Interviewer: The target is interleukin 22: MAALQKSVGSPLRDTLAAGCLLVMVLCAQRGAAAPITSHCRLNESDFQEPYIFNHTFTLAQKASLADNITDVRLIGNKLFHGIHQVTKRCYVLKQVLNFILEEVLFPQSDKFHPYMEKVVPFFSRLSKKLSQCHVESDNQHIQRNVQNLKNTVKKLGESGEIKVIGELNLLFTTLKRECAQVDQGWKMGY

The starting minibinder is: NEELALMRQRFQRFVRETEEFFEELEEELDDDDDEEEEELREEAQFMRQESQNFSRMIEEELQ

Computed backbone of the complex, before any changes:
Amino acid sequence: MAALQKSVGSPLRDTLAAGCLLVMVLCAQRGAAAPITSHCRLNESDFQEPYIFNHTFTLAQKASLADNITDVRLIGNKLFHGIHQVTKRCYVLKQVLNFILEEVLFPQSDKFHPYMEKVVPFFSRLSKKLSQCHVESDNQHIQRNVQNLKNTVKKLGESGEIKVIGELNLLFTTLKRECAQVDQGWKMGY
Amino acid sequence: NEELALMRQRFQRFVRETEEFFEELEEELDDDDDEEEEELREEAQFMRQESQNFSRMIEEELQ
């Protein structure tokens, strides 16, 4: 993520340092490991929208201030328990992203202004880019892991929705790691 | 006051949980010696540093 992340607030030096680091990493090149497999992949450039890192992290931080649940974390390595293939790991995230969009982000889109206005369309675009992401066979771990997350969020009600929003920084990071082609994807132009 | 203390406590929890997530992510990548994993490790370290910079900036504003 070299995409700029302009800081909230305006300290020039802090903004510039974050932007410079952002440019370096977002420009880091990914290989073309599977650019022709059009199903369970995103491009590094999909995460390089201006300020989206900072908007997403600010939104998550603000929601976490309203989060009174201290013993639950939704996004983490347990989501991938028993799932080792990269394509299947990205497919898990597609399922989680779609659930979060439908059940949390779209219904809450008029809250946490102005950050929701930038972040919800961003995640919606990622969901659309993953629309052809399918796996060849059912995996009981995939269905179980996704359902466990859904059940946890639903059990917590409105508090679960706030916790989901408070973890969007983790969702952003995990989507980039598991779905973005970091390797040779952008080098395909040669 | 109590409101400020709660807000600071929840912010510190956010920072801690985010750091724990990155620590878990980096440990998973450290188990492999593949060159592709090295690029992923560097990306994770950069994102971790960006998250730390963001948190430090917010913490200074709360002072």

Where do they meet?

Designer: Two binder helices lie across a mostly helical site. On the first, Arg10 and Arg13 reach the target's Ser64 to Ile69 stretch, Phe14 rests on target Ala60 and Gln61, and Phe21 covers target Leu170 and Thr173. On the second, Met47 meets target Phe172, and Phe54 meets target Phe57. All structures and binding effects here are computed predictions, not measurements.

Interviewer: True or false: with asparagine in place of Thr18, the binder loses predicted affinity.

Designer: False; it is predicted to bind better and becomes the current lead. Thr18 hydrogen-bonds to target Asn169, whereas Asn18 only grazes that area. The binder shifts, bringing Phe14 against target Phe57 while shedding some second-helix contacts, so the benefit may come from repositioning.

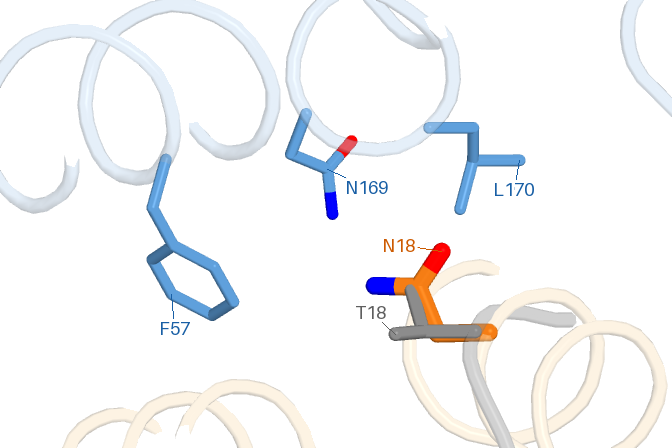
Asparagine (orange) in place of Thr18 (gray), with target Phe57, Asn169 and Leu170 (blue). The close-ups each come from a single predicted structure, whose polar contacts are dashed; the text goes by what most predictions agree on, which may be fewer bonds.

Interviewer: Does lysine in place of Glu28, with arginine in place of Glu36, enhance binding?

Designer: No, predicted binding falls sharply, leaving no reliable pose. Glu28 forms a salt bridge with target Arg177, while Glu36 has no steady partner. Lysine might repel that arginine, but the two effects cannot be separated.

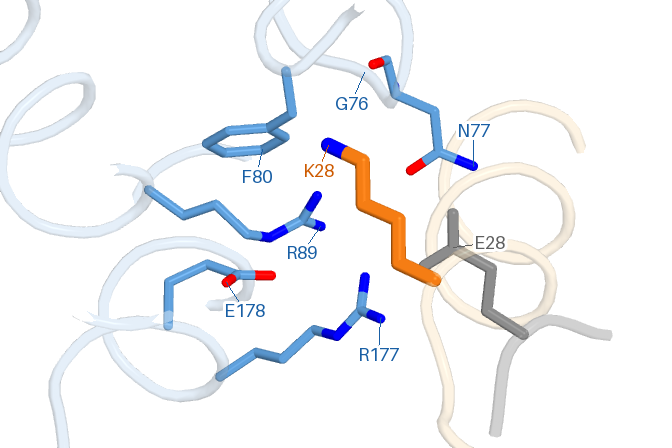
Lysine in place of Glu28, overlaid on the earlier pose near target Arg89 and Arg177.

Interviewer: Would I regret ordering asparagine in place of Glu39 with phenylalanine in place of Glu50?

Designer: Probably; modelled binding is far worse, and the placement is uncertain. Glu39 only brushes target Val182, and Glu50 target Phe57, so these contacts don't explain the loss.

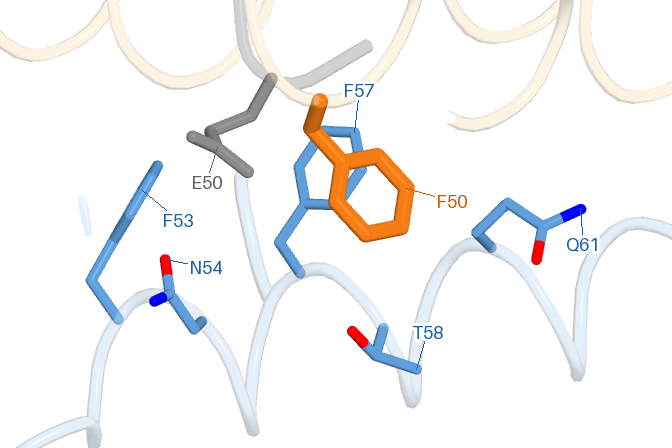
Phenylalanine in place of Glu50, overlaid on the earlier pose near target Phe53 and Phe57.

Interviewer: Does alanine in place of Glu28, with phenylalanine in place of Leu40, make a better or worse binder?

Designer: A far worse one in the prediction, with no dependable pose. Both original residues touch target Arg177, so a lost salt bridge or a crowding ring could be responsible.

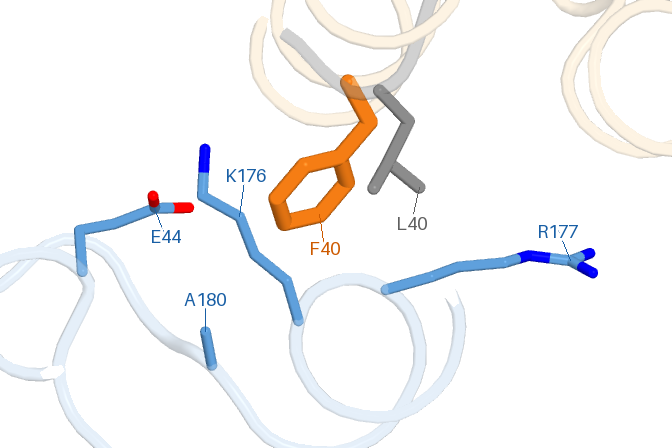
Phenylalanine in place of Leu40, overlaid on the earlier pose near target Lys176 and Arg177.

Interviewer: True or false: lysine in place of Arg10 weakens binding.

Designer: False; predicted binding is about the same, and the current lead stands. Lysine keeps arginine's packing and backbone hydrogen bond with target Leu65, and trades a bond to target Asp67's backbone for one to target Asn68, apparently an even exchange.

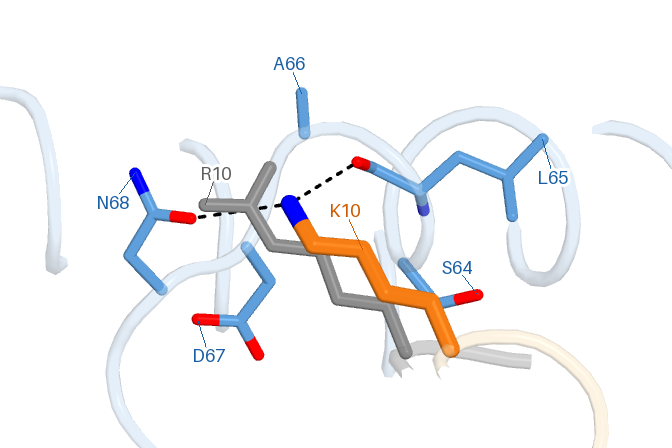
Lysine in place of Arg10, with target Leu65, Asp67 and Asn68.

Interviewer: Does glutamine in place of Arg13 enhance binding?

Designer: No, it greatly reduces predicted binding, and no trustworthy pose emerges. Arg13 makes a salt bridge with target Asp67 and hydrogen-bonds to the target backbone at Ser64, Asp67 and Ile69. Shorter, neutral glutamine probably cannot sustain that network.

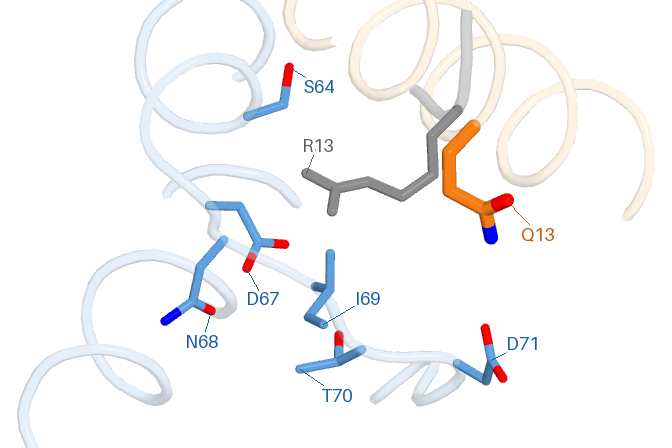
Glutamine in place of Arg13, with target Ser64, Asp67 and Ile69.

Interviewer: Is methionine in place of Phe21 something I'd regret?

Designer: Probably; computed binding is much worse, with the pose unresolved. Phe21 lies against target Gly76, Leu170 and Thr173, a patch that may need a broad, rigid ring rather than a flexible chain.

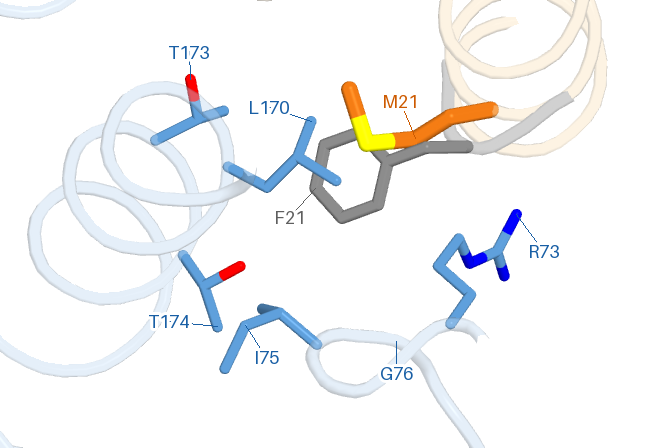
Methionine in place of Phe21, overlaid on the earlier pose near target Leu170 and Thr173.

Interviewer: Better or worse: tyrosine in place of Phe14, plus arginine in place of Phe21?

Designer: Predicted binding is far worse, without a reliable placement. Phe14 nestles among target Phe57, Ala60, Gln61 and Ser64, where an added hydroxyl might not fit. Arg21 would bring charge against target Leu170. Either could hurt.

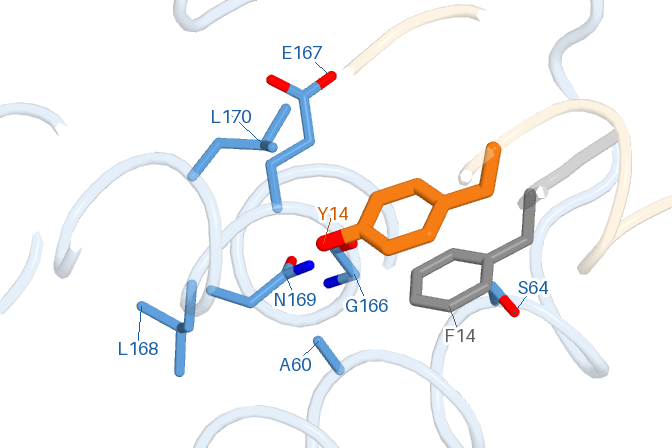
Tyrosine in place of Phe14, overlaid on the earlier pose near target Ala60 and Ser64.

Interviewer: True or false: methionine in place of Phe14, with leucine in place of Glu39, weakens binding.

Designer: True, by a wide predicted margin, and the pose is uncertain. Since Glu39 hardly reaches the target, losing Phe14's well-packed ring is the likelier cause, though that is not isolated.

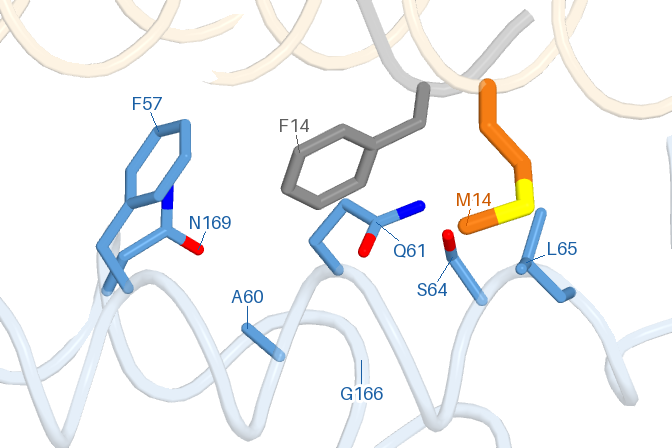
Methionine in place of Phe14, overlaid on the earlier pose near target Phe57 and Gln61.

Interviewer: Does threonine in place of Phe11 enhance binding?

Designer: Yes, predicted binding improves greatly, making this the current lead. Phe11 leans on target Gln61, whereas Thr11 hydrogen-bonds to it, and binder Phe54 gains contact with target Phe53. A small polar side chain seems to suit the glutamine's amide better.

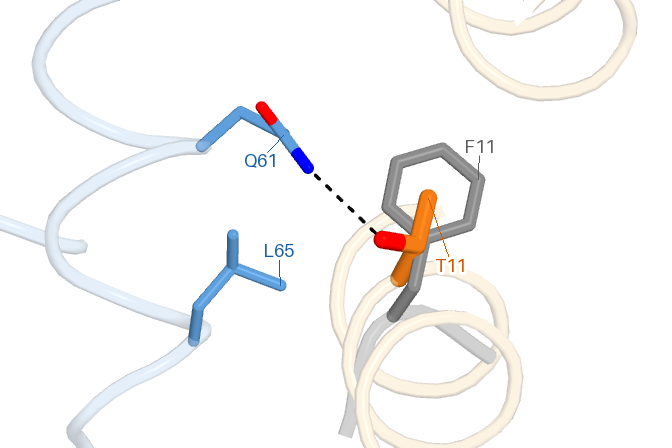
Threonine in place of Phe11, with target Gln61 and Leu65.

Interviewer: Would I regret methionine in place of Arg13 together with histidine in place of Phe54?

Designer: Probably; modelled binding drops steeply. His54 keeps phenylalanine's contacts and adds a hydrogen bond to target Asn54. Met13 touches target Thr70 but gives up the salt bridge to target Asp67 and the bond to target Ile69's backbone. The earlier glutamine result points toward losing Arg13 as the cause.

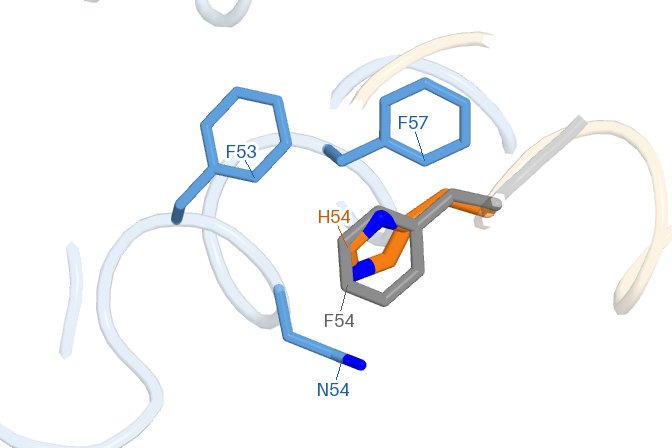
Histidine in place of Phe54, with target Phe53, Asn54 and Phe57.

Interviewer: Is the binder better or worse with serine in place of Phe14 and phenylalanine in place of Leu40?

Designer: Far worse, as predicted, with no credible pose. Serine is probably too small to replace Phe14's packing, and Phe40 may disturb Leu40's contact with target Arg177. Neither replacement is isolated.

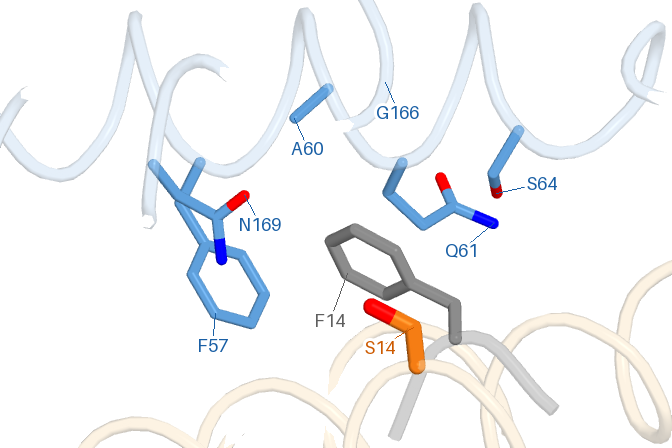
Serine in place of Phe14, overlaid on the earlier pose near target Phe57 and Asn169.

Interviewer: True or false: lysine in place of Arg10, with leucine in place of Phe54, weakens binding.

Designer: False; predicted binding improves, and both join the current lead. Lys10 again hydrogen-bonds to target Asn68. Leu54 keeps the ring's contacts with target Phe53, Asn54 and Phe57, while binder Met47 gains target Phe53 and Phe172. Lysine alone changes little in an earlier round, hinting that the smaller leucine helps the helix settle, though the background differs.

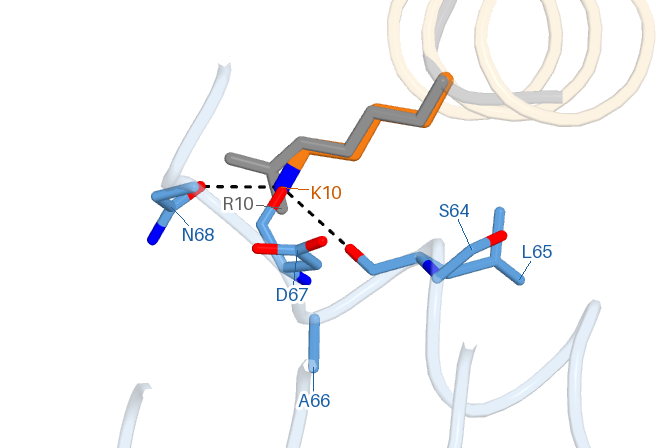
Lysine in place of Arg10, with target Leu65 and Asn68.

Interviewer: Does lysine in place of Leu40, with arginine in place of Glu43, enhance binding?

Designer: No, computed binding is essentially unaltered, so neither is kept. Glu43 pairs with target Lys176 but sits near the like-charged target Glu44; Arg43 pairs with that glutamate instead, plausibly an even trade. Binder position 40 only skims the target either way.

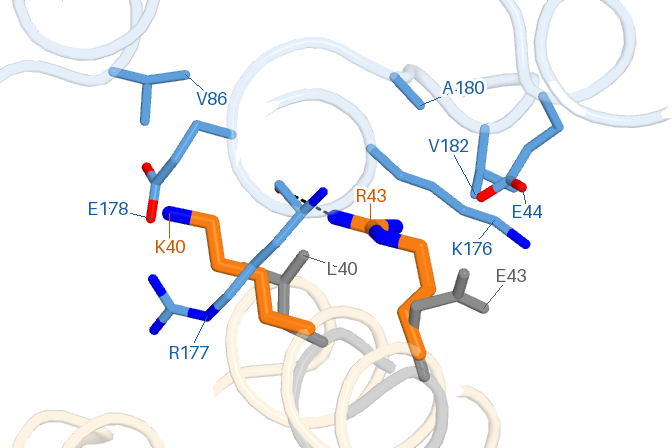
Arginine in place of Glu43 and lysine in place of Leu40, with target Glu44, Lys176 and Arg177.

Interviewer: Would I regret ordering tryptophan in place of Phe21 with arginine in place of Asp32?

Designer: No, predicted binding improves, and this becomes the current lead. Trp21 still covers target Leu170 and Thr173, reaches target Arg73, and hydrogen-bonds to target Ile75's backbone, which phenylalanine's ring cannot do. Asp32 has no steady contact, and Arg32 approaches the like-charged target Arg89, so tryptophan seems the likelier contributor, though that is unproven.

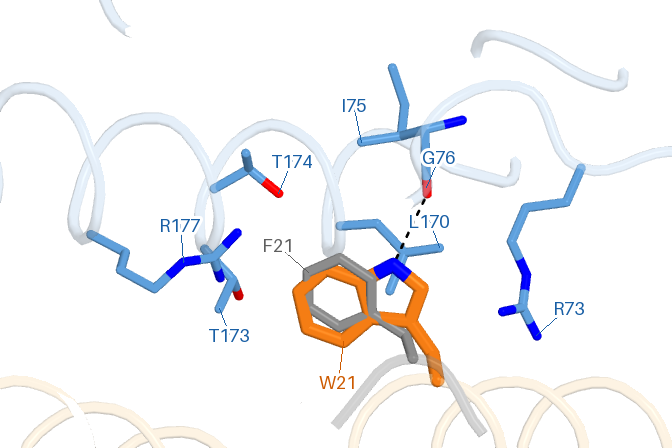
Tryptophan in place of Phe21, with target Arg73, Ile75 and Leu170.

Interviewer: Does leucine in place of Met47 make a better or worse binder?

Designer: A worse one, by prediction. Leu47 keeps target Phe53 and Thr173 but loses target Phe172. Methionine's longer, unbranched chain may fit this spot better.

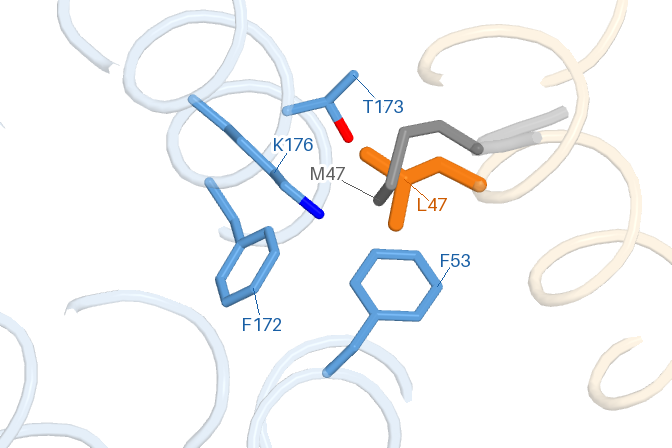
Leucine in place of Met47, with target Phe53, Phe172 and Thr173.

Interviewer: True or false: aspartate in place of Glu28, with lysine in place of Leu40, weakens binding.

Designer: True, it is expected to bind less well. Glu28 rests on target Asn77, which shorter aspartate scarcely reaches. Lys40 contacts target Arg177 more than leucine does, but binder Glu43 loses its salt bridge to target Lys176. Either replacement could be responsible.

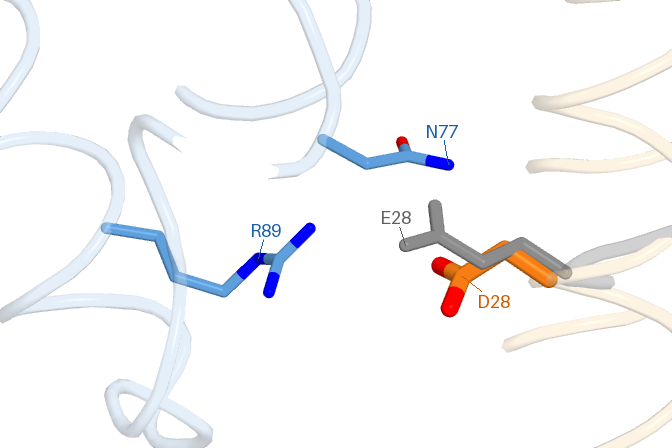
Aspartate in place of Glu28, with target Asn77 and Arg89.

Interviewer: Does valine in place of Leu29, with leucine in place of Met47, enhance binding?

Designer: No, it reduces predicted binding. Leu29 has no steady contact, Val29 merely brushes target His84, and Leu47 keeps methionine's partners this time. The contacts don't explain the decline, although it matches the result for Leu47 alone.

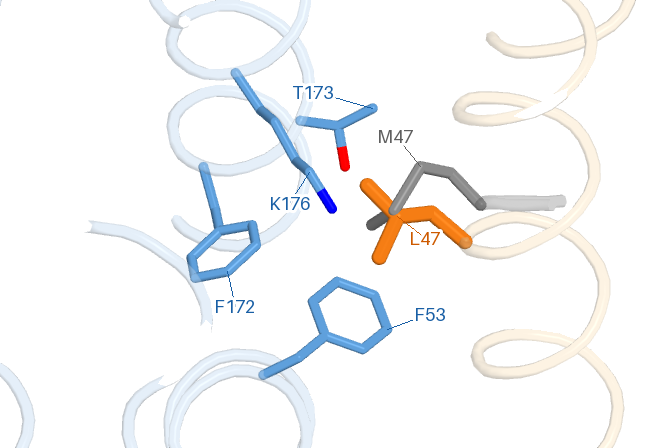
Leucine in place of Met47, with target Phe53, Phe172 and Lys176.

Interviewer: Which design is best overall?

Designer: The one carrying Lys10, Thr11, Asn18, Trp21, Arg32 and Leu54. It has a confidently modelled interface and is predicted to bind far better than the start: NEELALMRQKTQRFVRENEEWFEELEEELDDRDDEEEEELREEAQFMRQESQNLSRMIEEELQ

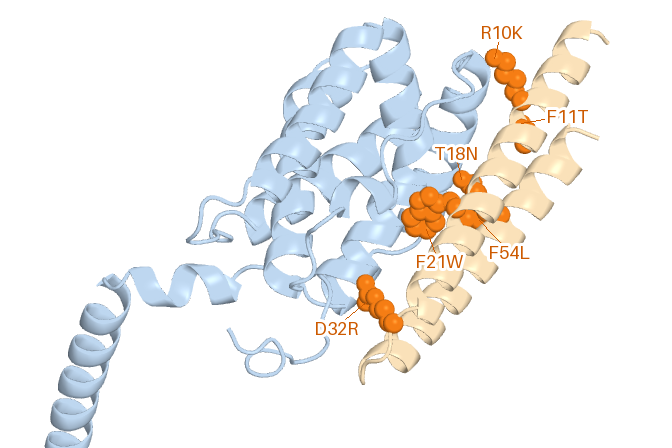
The final complex, with the target pale blue, the binder pale orange and changed side chains as orange spheres.

Interviewer: What does this target want from a binder?

Designer: On the first helix, the predictions favor arginine at 13 for target Asp67 and its loop backbone, and a large aromatic at 21 over target Leu170 and Thr173. They favor small polar residues at 11 and 18, where threonine and asparagine end up hydrogen-bonded to target Gln61 and Asn169. Position 10 accepts lysine or arginine. Phe14 and Glu28 look worth keeping, though that evidence comes only from paired replacements.

On the second helix, they favor methionine at 47 and leucine at 54 against the target's aromatic patch of Phe53, Phe57 and Phe172. They argue against neutral replacements for Arg13, removing the rings at 14 or 21, and leucine at 47.